The binder covers a patch of two helices and adjoining loops on a TIGR02444 family protein from Alteromonadaceae, where nonpolar side chains lie beside polar and positively charged ones.

Target sequence: MNLNADTFWQYSLEIYGRDGVSEQALLLQDEFQVNVNMLLLLCWCLDNGMIVTLNQWQVLHAAIADTDTQLASHRGKRRDAKAASPFNQKAYEALKQEELAIEMQQQEALTTMFNRLTVESVPVKGVNGSVAGFVNLFKLRQQPAAVKRITAVIQSLQAGQ

Starting binder sequence: NETPLEERFYRAFRREYEALKRAGEPQSALDDLEIVYMLKMELFGGSERGFRRIVNKVRKEFA

In silico complex, binder last:
Amino acid sequence: MNLNADTFWQYSLEIYGRDGVSEQALLLQDEFQVNVNMLLLLCWCLDNGMIVTLNQWQVLHAAIADTDTQLASHRGKRRDAKAASPFNQKAYEALKQEELAIEMQQQEALTTMFNRLTVESVPVKGVNGSVAGFVNLFKLRQQPAAVKRITAVIQSLQAGQ
Amino acid sequence: NETPLEERFYRAFRREYEALKRAGEPQSALDDLEIVYMLKMELFGGSERGFRRIVNKVRKEFA
């Protein structure tokens, strides 16, 4: 199965807009340095019966290193603009739109690399081995708060069933 | 001493753990199975203490 960037972006907007998901995703990012676009790819894999290994998660994570660097720098600029005195709302909104564009570039890089991988497929939706690799990649095995937040995001996938 | 939920998870986890052991799978596969069951148990409202009890029991059985 090939995942194009437009499909993944629309999927991401749907999942991220579900009740409580954006809050949990941002806490995972802020508290545990979890990449939100990779979290959304995990959701896609669970919805589609795809099993991503730790090695494959590592390849995917490496493929987005450049956009991760850009996002870290850009978020710093956006934070400074939000705290600026006087506050310039037009400049702040422009920075938010630029950040969104980098997020979309990151999803394009992520889906491009995902389509190069040979990912195991199973007919059953739900929690599978992809979560183990994901948890290990972000070093969350000993972080019960992170597991609870990931679980909350995964629960939202079942809300439409 | 165990809840009905813990008993169900114990039986399922032990079965899969045994299958991986019999197939000669590496320790990383067993560790991955533990992570999968950690999230499954959380989804069904199980406790972290109950999960650790199940894992420890199974590990001892196949030590």
């Amino acid at each position: 199965m090939n995942l194009n960037a437009d499909t993944f972006w629309q999927y991401s907007l749907e999942i991220y807009g579900r009740d409580g998901v954006s809050e949990q995703a941002l806490l995972l990012q802020d508290e545990f340095q979890v990449n939100v676009n990779m979290l959304l790819l995990l959701c896609w894999c669970l919805d589609n019966g795809m099993i991503v290994t730790l090695n494959q998660w590592q390849v995917l994570h490496a493929a987005i290193a450049d956009t991760d660097t850009q996002l870290a720098s850009h978020r710093g600029k956006r934070r400074d603009a939000k705290a600026a005195s006087p506050f310039n709302q037009k400049a702040y909104e422009a920075l938010k739109q630029e950040e969104l564009a980098i997020e979309m570039q990151q999803q394009e890089a992520l889906t491009t690399m995902f389509n190069r991988l040979t990912v195991e497929s199973v007919p059953v939706k739900g929690v599978n081995g992809s979560v183990a690799g994901f948890v290990n990649l972000f070093k969350l095995r000993q972080q019960p708060a992170a597991v609870k937040r990931i679980t909350a995001v995964i629960q939202s996938l079942q809300a439409g069933q | 001493n165990e809840t009905p939920l813990e008993e169900r998870f114990y039986r399922a986890f032990r079965r899969e753990y045994e299958a991986l052991k019999r197939a000669g799978e590496p320790q990383s596969a067993l560790d991955d199975l533990e992570i999968v069951y950690m999230l499954k148990m959380e989804l069904f409202g199980g406790s972290e203490r109950g999960f650790r009890r199940i894992v420890n029991k199974v590990r001892k059985e196949f030590a």

The binder presents mainly its second helix to this surface. Every residue numbered above 100 here belongs to the target, and the rest to the binder. Each design is made from, and compared with, the best so far, called the parent sequence. All structures and binding outcomes are computational estimates, and none has been measured.

## Design 1: K40L

The K40L variant's predicted affinity sinks below that of the parent sequence. K40 rests against target loop residue V127, and with leucine the binder finds no reliable placement. Although leucine might seem a natural partner for valine, the lysine's reach or charge may matter here.

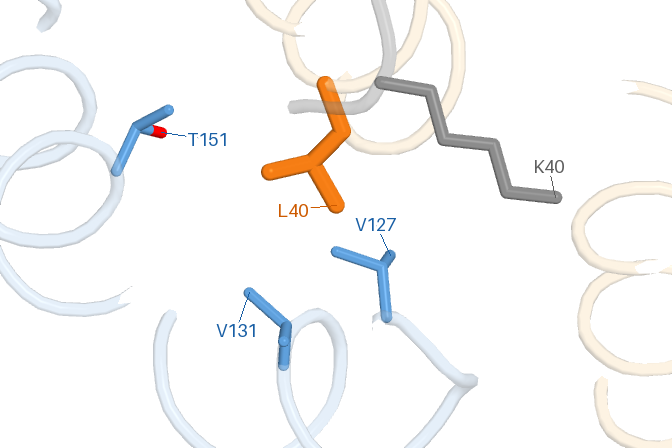
K40L near target V127, V131 and T151, with the old side chain gray, the new one orange and target residues blue. Here and below, any dashes link polar atoms that lie close in one sampled model; some don't hold up in repeat predictions, and the text doesn't count them.

## Design 2: D31Q/V36H

What D31Q/V36H produces is far weaker predicted binding. D31 makes a backbone hydrogen bond with target R141, while V36 grazes V127, N128, G129 and V131. The variant has no dependable bound structure, and either the lost charge or the bulkier histidine could be responsible.

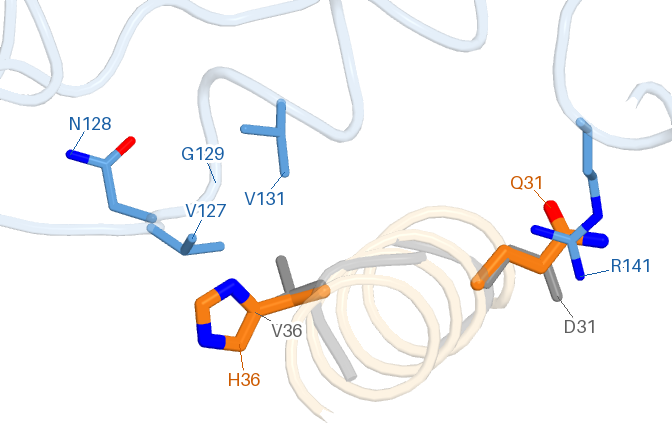
D31Q/V36H laid onto the parent's pose, near target V127, N128, G129, V131 and R141.

## Design 3: L39Y/L43P

Once L39Y/L43P is introduced, the modelled interaction weakens greatly. L39 lies against target V131 and V147, and L43 against T151 and Q155, but the variant cannot be placed with confidence. Proline lacks a backbone amide hydrogen and may disrupt the binding helix.

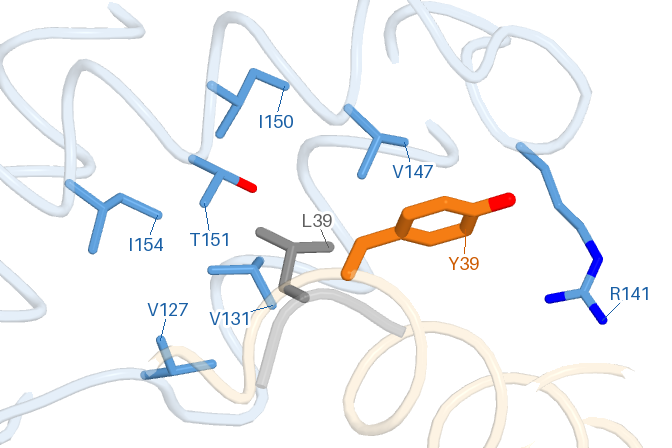
L39Y laid onto the parent's pose, with target V131, V147 and their neighbors.

## Design 4: E42F

The E42F variant's predicted affinity rises above that of the parent sequence. Glutamate touches only target T151, whereas phenylalanine spreads across V147, K148 and T151, and binder E48 gains a contact with P144. The ring plausibly suits the hydrocarbon parts of these side chains. E42F is carried forward.

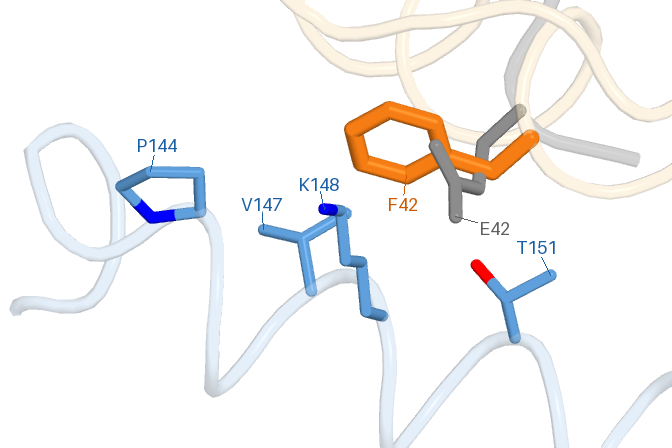
E42F beside target P144, V147, K148 and T151.

## Design 5: L39Y

What L39Y alone produces is essentially unaltered predicted binding. Tyrosine keeps target V127, V131 and V147 but trades T151 and I154 for V135 and I150. Binder F42 loses K148 and T151, and L43 loses T151, so gains and losses may cancel. L39 stays, and this tolerance points toward proline as the difficulty in design 3, although the parent differs.

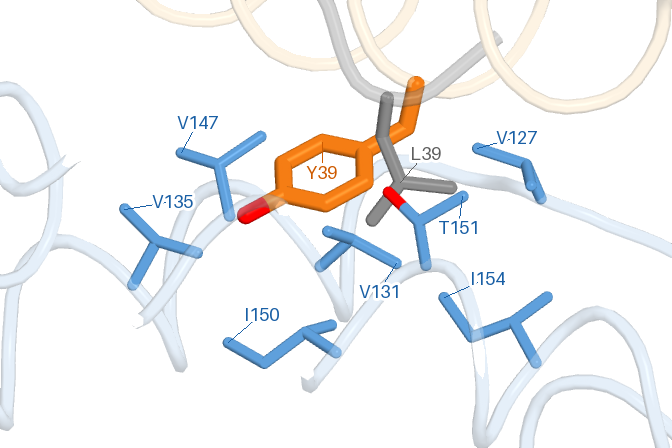
L39Y among target V127, V131, V135, V147, I150, T151 and I154.

## Design 6: V36Y/F42D

With V36Y/F42D in place, the computed interaction weakens sharply. No trustworthy bound arrangement emerges. A large ring replaces the valine skirting the target loop, and a short acid replaces the ring covering V147, K148 and T151; either could be costly.

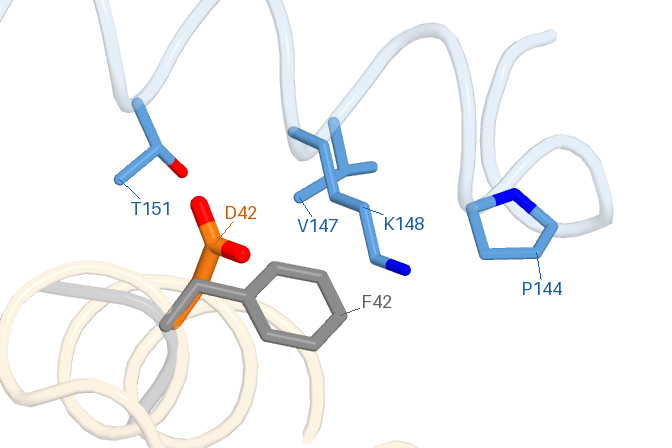
F42D laid onto the parent's pose, beside target P144, V147, K148 and T151.

## Design 7: V36N

The V36N variant's expected affinity falls far below that of the parent sequence. V36 only brushes the target between V127 and A132, yet asparagine leaves the binding mode uncertain. Such light contacts hardly explain the loss, though asparagine's polarity and modest helix propensity may contribute.

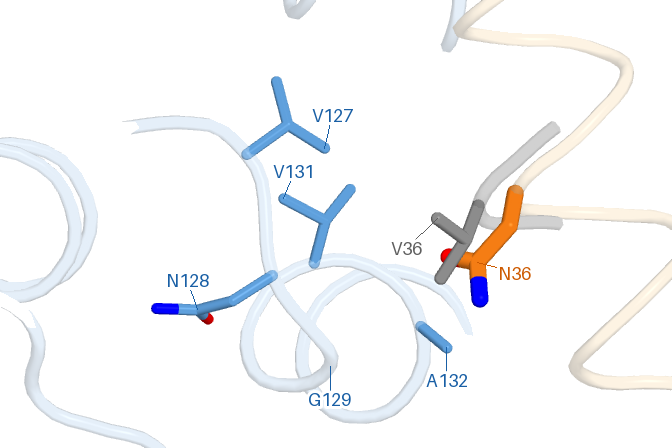
V36N near target V127, N128, G129, V131 and A132.

## Design 8: F42W

F42W produces weaker predicted binding. Tryptophan meets target V147, K148 and T151 as phenylalanine does, but binder E48 parts from P144. The larger ring may hold the neighboring stretch of binder away from the target.

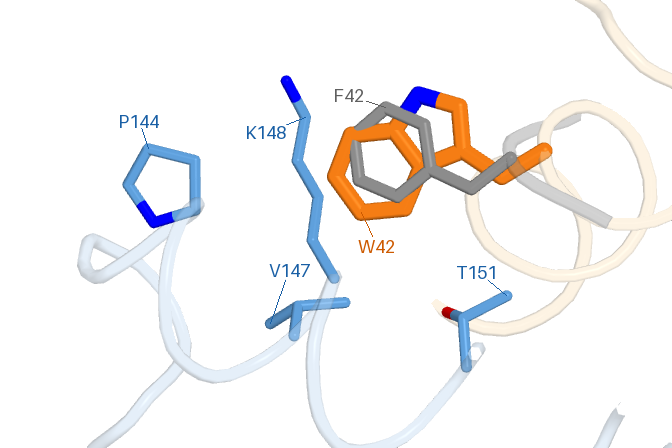
F42W beside target P144, V147, K148 and T151.

## Design 9: V36L/E48W

Once V36L/E48W is introduced, the modelled interaction persists nearly unaltered. Leucine settles against target G129, which valine only grazes, and tryptophan takes over glutamate's contact with P144. Both sites seem to accept these larger side chains, but neither replacement is kept.

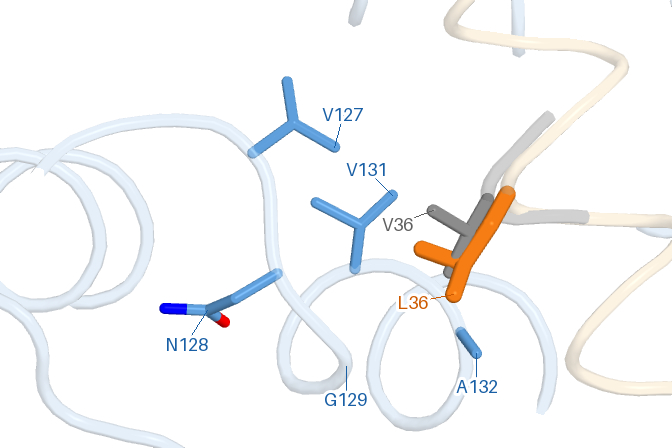
V36L near target V127, N128, G129, V131 and A132.

## Design 10: F42Q

The F42Q variant's predicted affinity drops below that of the parent sequence. Glutamine hydrogen-bonds to target T151 but gives up the ring's packing, and binder E48 loses P144. An exposed hydrogen bond competes with water and probably cannot repay the lost nonpolar contact.

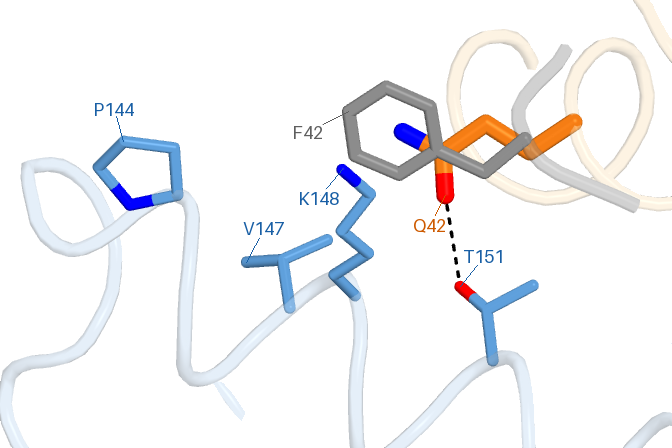
F42Q beside target P144, V147, K148 and T151.

## Design 11: D31Y/E48K

What D31Y/E48K produces is much weaker computed binding. Tyrosine still touches target R141 but cannot form the salt bridge that D31 makes in the parent sequence. Lysine retains P144 while bringing positive charge toward a surface that bears K148. Both electrostatic changes may hurt, and their shares cannot be separated.

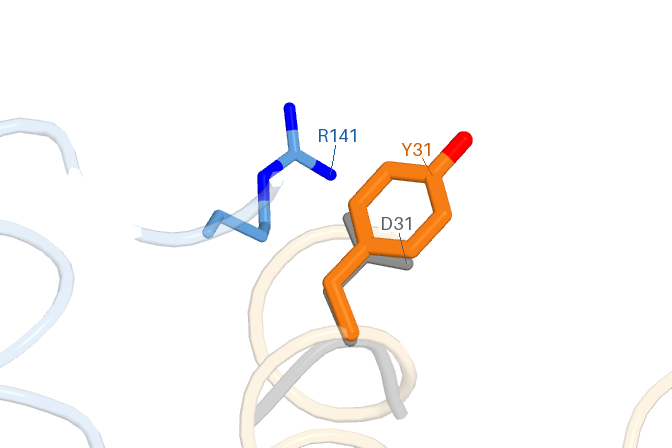
D31Y beside target R141.

## Design 12: I35L

When I35L is introduced, the predicted interaction weakens. Both isomers contact target A132, V135 and R141. However, binder D31 exchanges its salt bridge to R141 for a backbone hydrogen bond, D32 pairs with R141 instead, and L43 reaches V127. Isoleucine's branching may seat the helix more favorably.

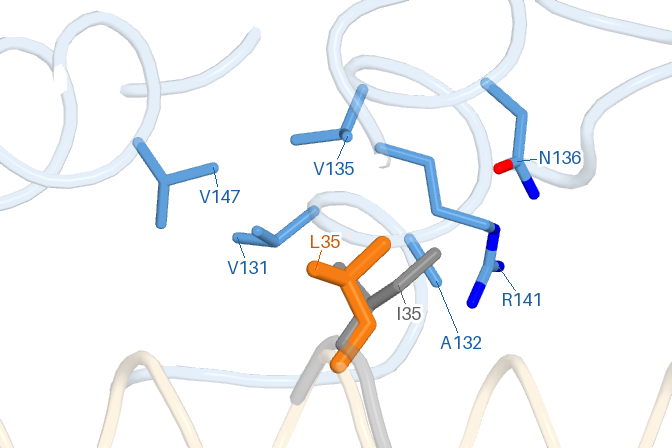
I35L among target A132, V135, R141 and their neighbors.

## Design 13: D32E/L39R

D32E/L39R yields far weaker predicted binding. In the parent sequence, D32 touches target A132 and hydrogen-bonds to N136, while L39 sits among V127, V131, V147, T151 and I154. The variant's placement is unresolved. Burying arginine in this largely nonpolar hollow is a likely penalty, though lengthening the acid could also matter.

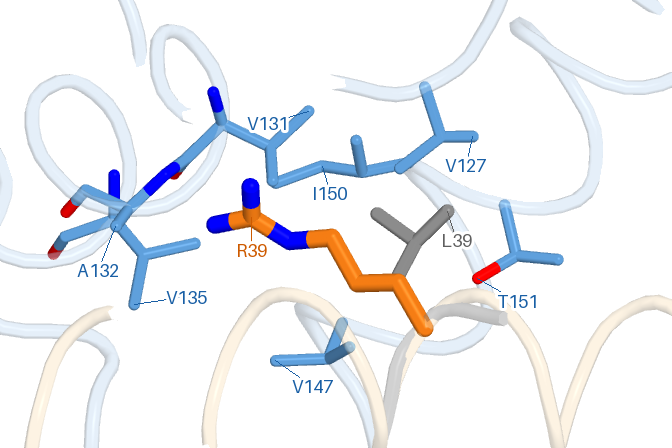
L39R laid onto the parent's pose, among target V127, V131, V147, T151 and their neighbors.

## Design 14: E48N

The E48N variant's predicted affinity stays about level with that of the parent sequence. Asparagine touches target P144 as glutamate does, suggesting that this contact needs no negative charge. The replacement is not retained.

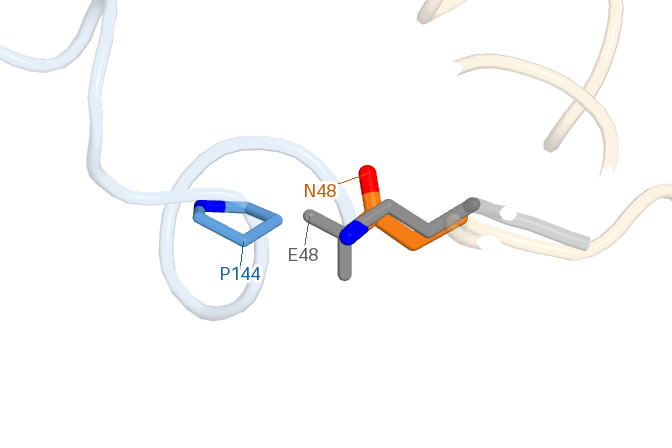
E48N beside target P144.

## Design 15: L39V

What L39V produces is much tighter predicted binding. Valine keeps target V127 and V131 while relinquishing V147, T151 and I154. The lost contacts do not explain the gain; perhaps the shorter side chain lets the helix settle with less strain. L39V joins E42F in the parent sequence.

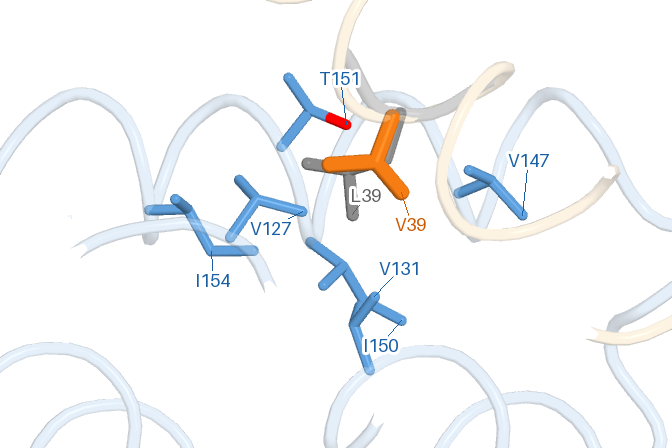
L39V among target V127, V131, V147, I150, T151 and I154.

## Design 16: F42D

Once F42D is introduced alone, the modelled interaction weakens severely. Aspartate keeps target T151 but loses V147 and K148. Binder E34 also loses its salt bridge with R141, and E48 its contact with P144, suggesting that the ring steadies the wider interface.

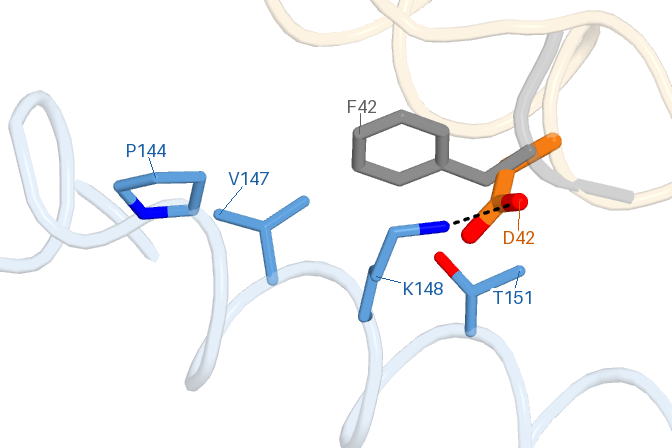
F42D beside target P144, V147, K148 and T151.

## Design 17: F44A

The F44A variant's computed affinity climbs above that of the parent sequence. Neither side chain touches the target consistently, so the contacts offer no explanation. An effect on the binder's own packing is possible. F44A is carried forward.

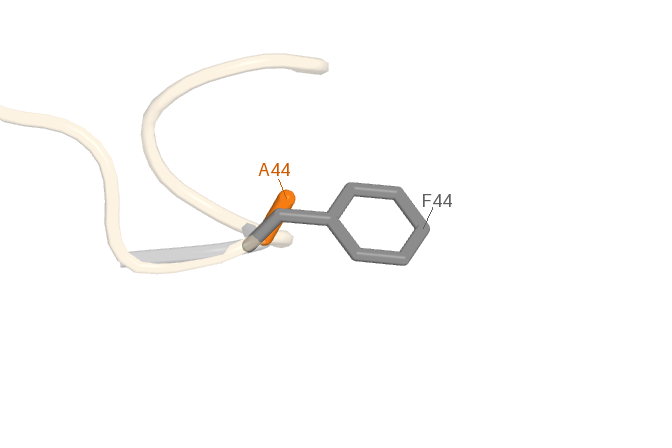
F44A, with no target residue close enough to be drawn.

## Design 18: E2F/E48Y

With E2F/E48Y introduced, the predicted interaction strengthens. Position 2, in a binder loop, has no lasting target contact before or after, while position 48, in the third helix, keeps P144. Aromatic rings often pack well against proline, but tryptophan brings no evident gain in design 9, and neither replacement can be credited alone. Both are kept.

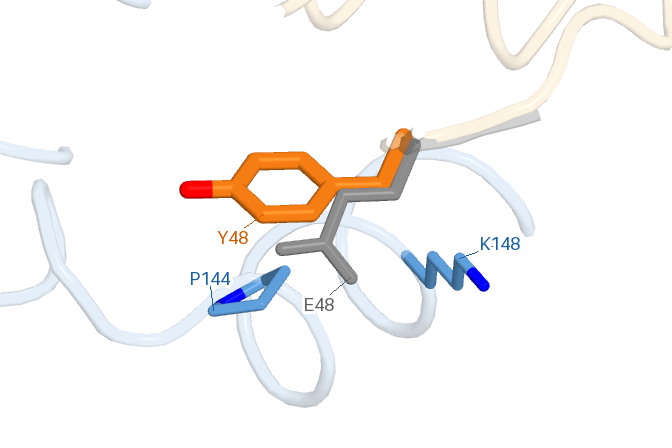
E48Y beside target P144 and K148.

## What the target wants from a binder

The best design is E2F/L39V/E42F/F44A/E48Y, which has a confidently modelled interface and is predicted to bind far better than the start.

Final binder sequence: NFTPLEERFYRAFRREYEALKRAGEPQSALDDLEIVYMVKMFLAGGSYRGFRRIVNKVRKEFA

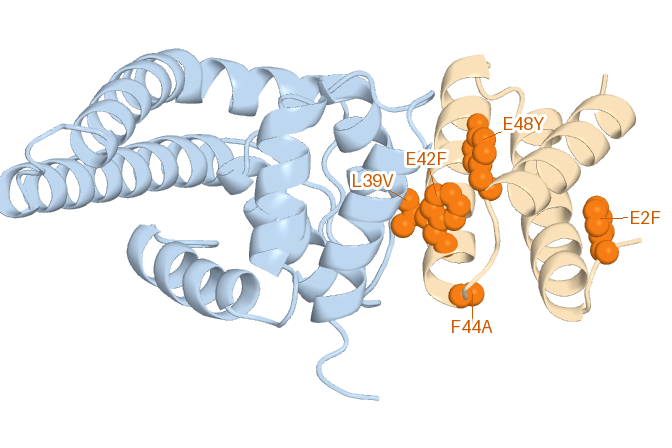
The final complex, with the target pale blue, the binder pale orange and side chains that differ from the start as orange spheres.

The predictions favor a helix with a nonpolar face of well-matched sizes. I35 meets target A132, V135 and R141; M38 meets V147; V39 meets V127 and V131; and L43 meets T151, I154 and Q155. At 39, valine is preferred to leucine despite its shorter reach. At 42, phenylalanine across V147, K148 and T151 outperforms tryptophan, glutamine and both acids.

Around this face, the favored design pairs D31 and E34 with target R141, hydrogen-bonds D32 to N136 and lays K40 against V127. Position 36 appears to suit valine or leucine. Position 48 accepts varied side chains against P144, with tyrosine favored in combination with F2, and alanine is preferred to phenylalanine at 44, outside the contact surface.

The predictions argue against asparagine at 36 and leucine at 35 or 40. Less certainly, since the evidence comes from paired replacements, they also discourage losing the acid at 31, placing arginine at 39 and putting proline in the binding helix.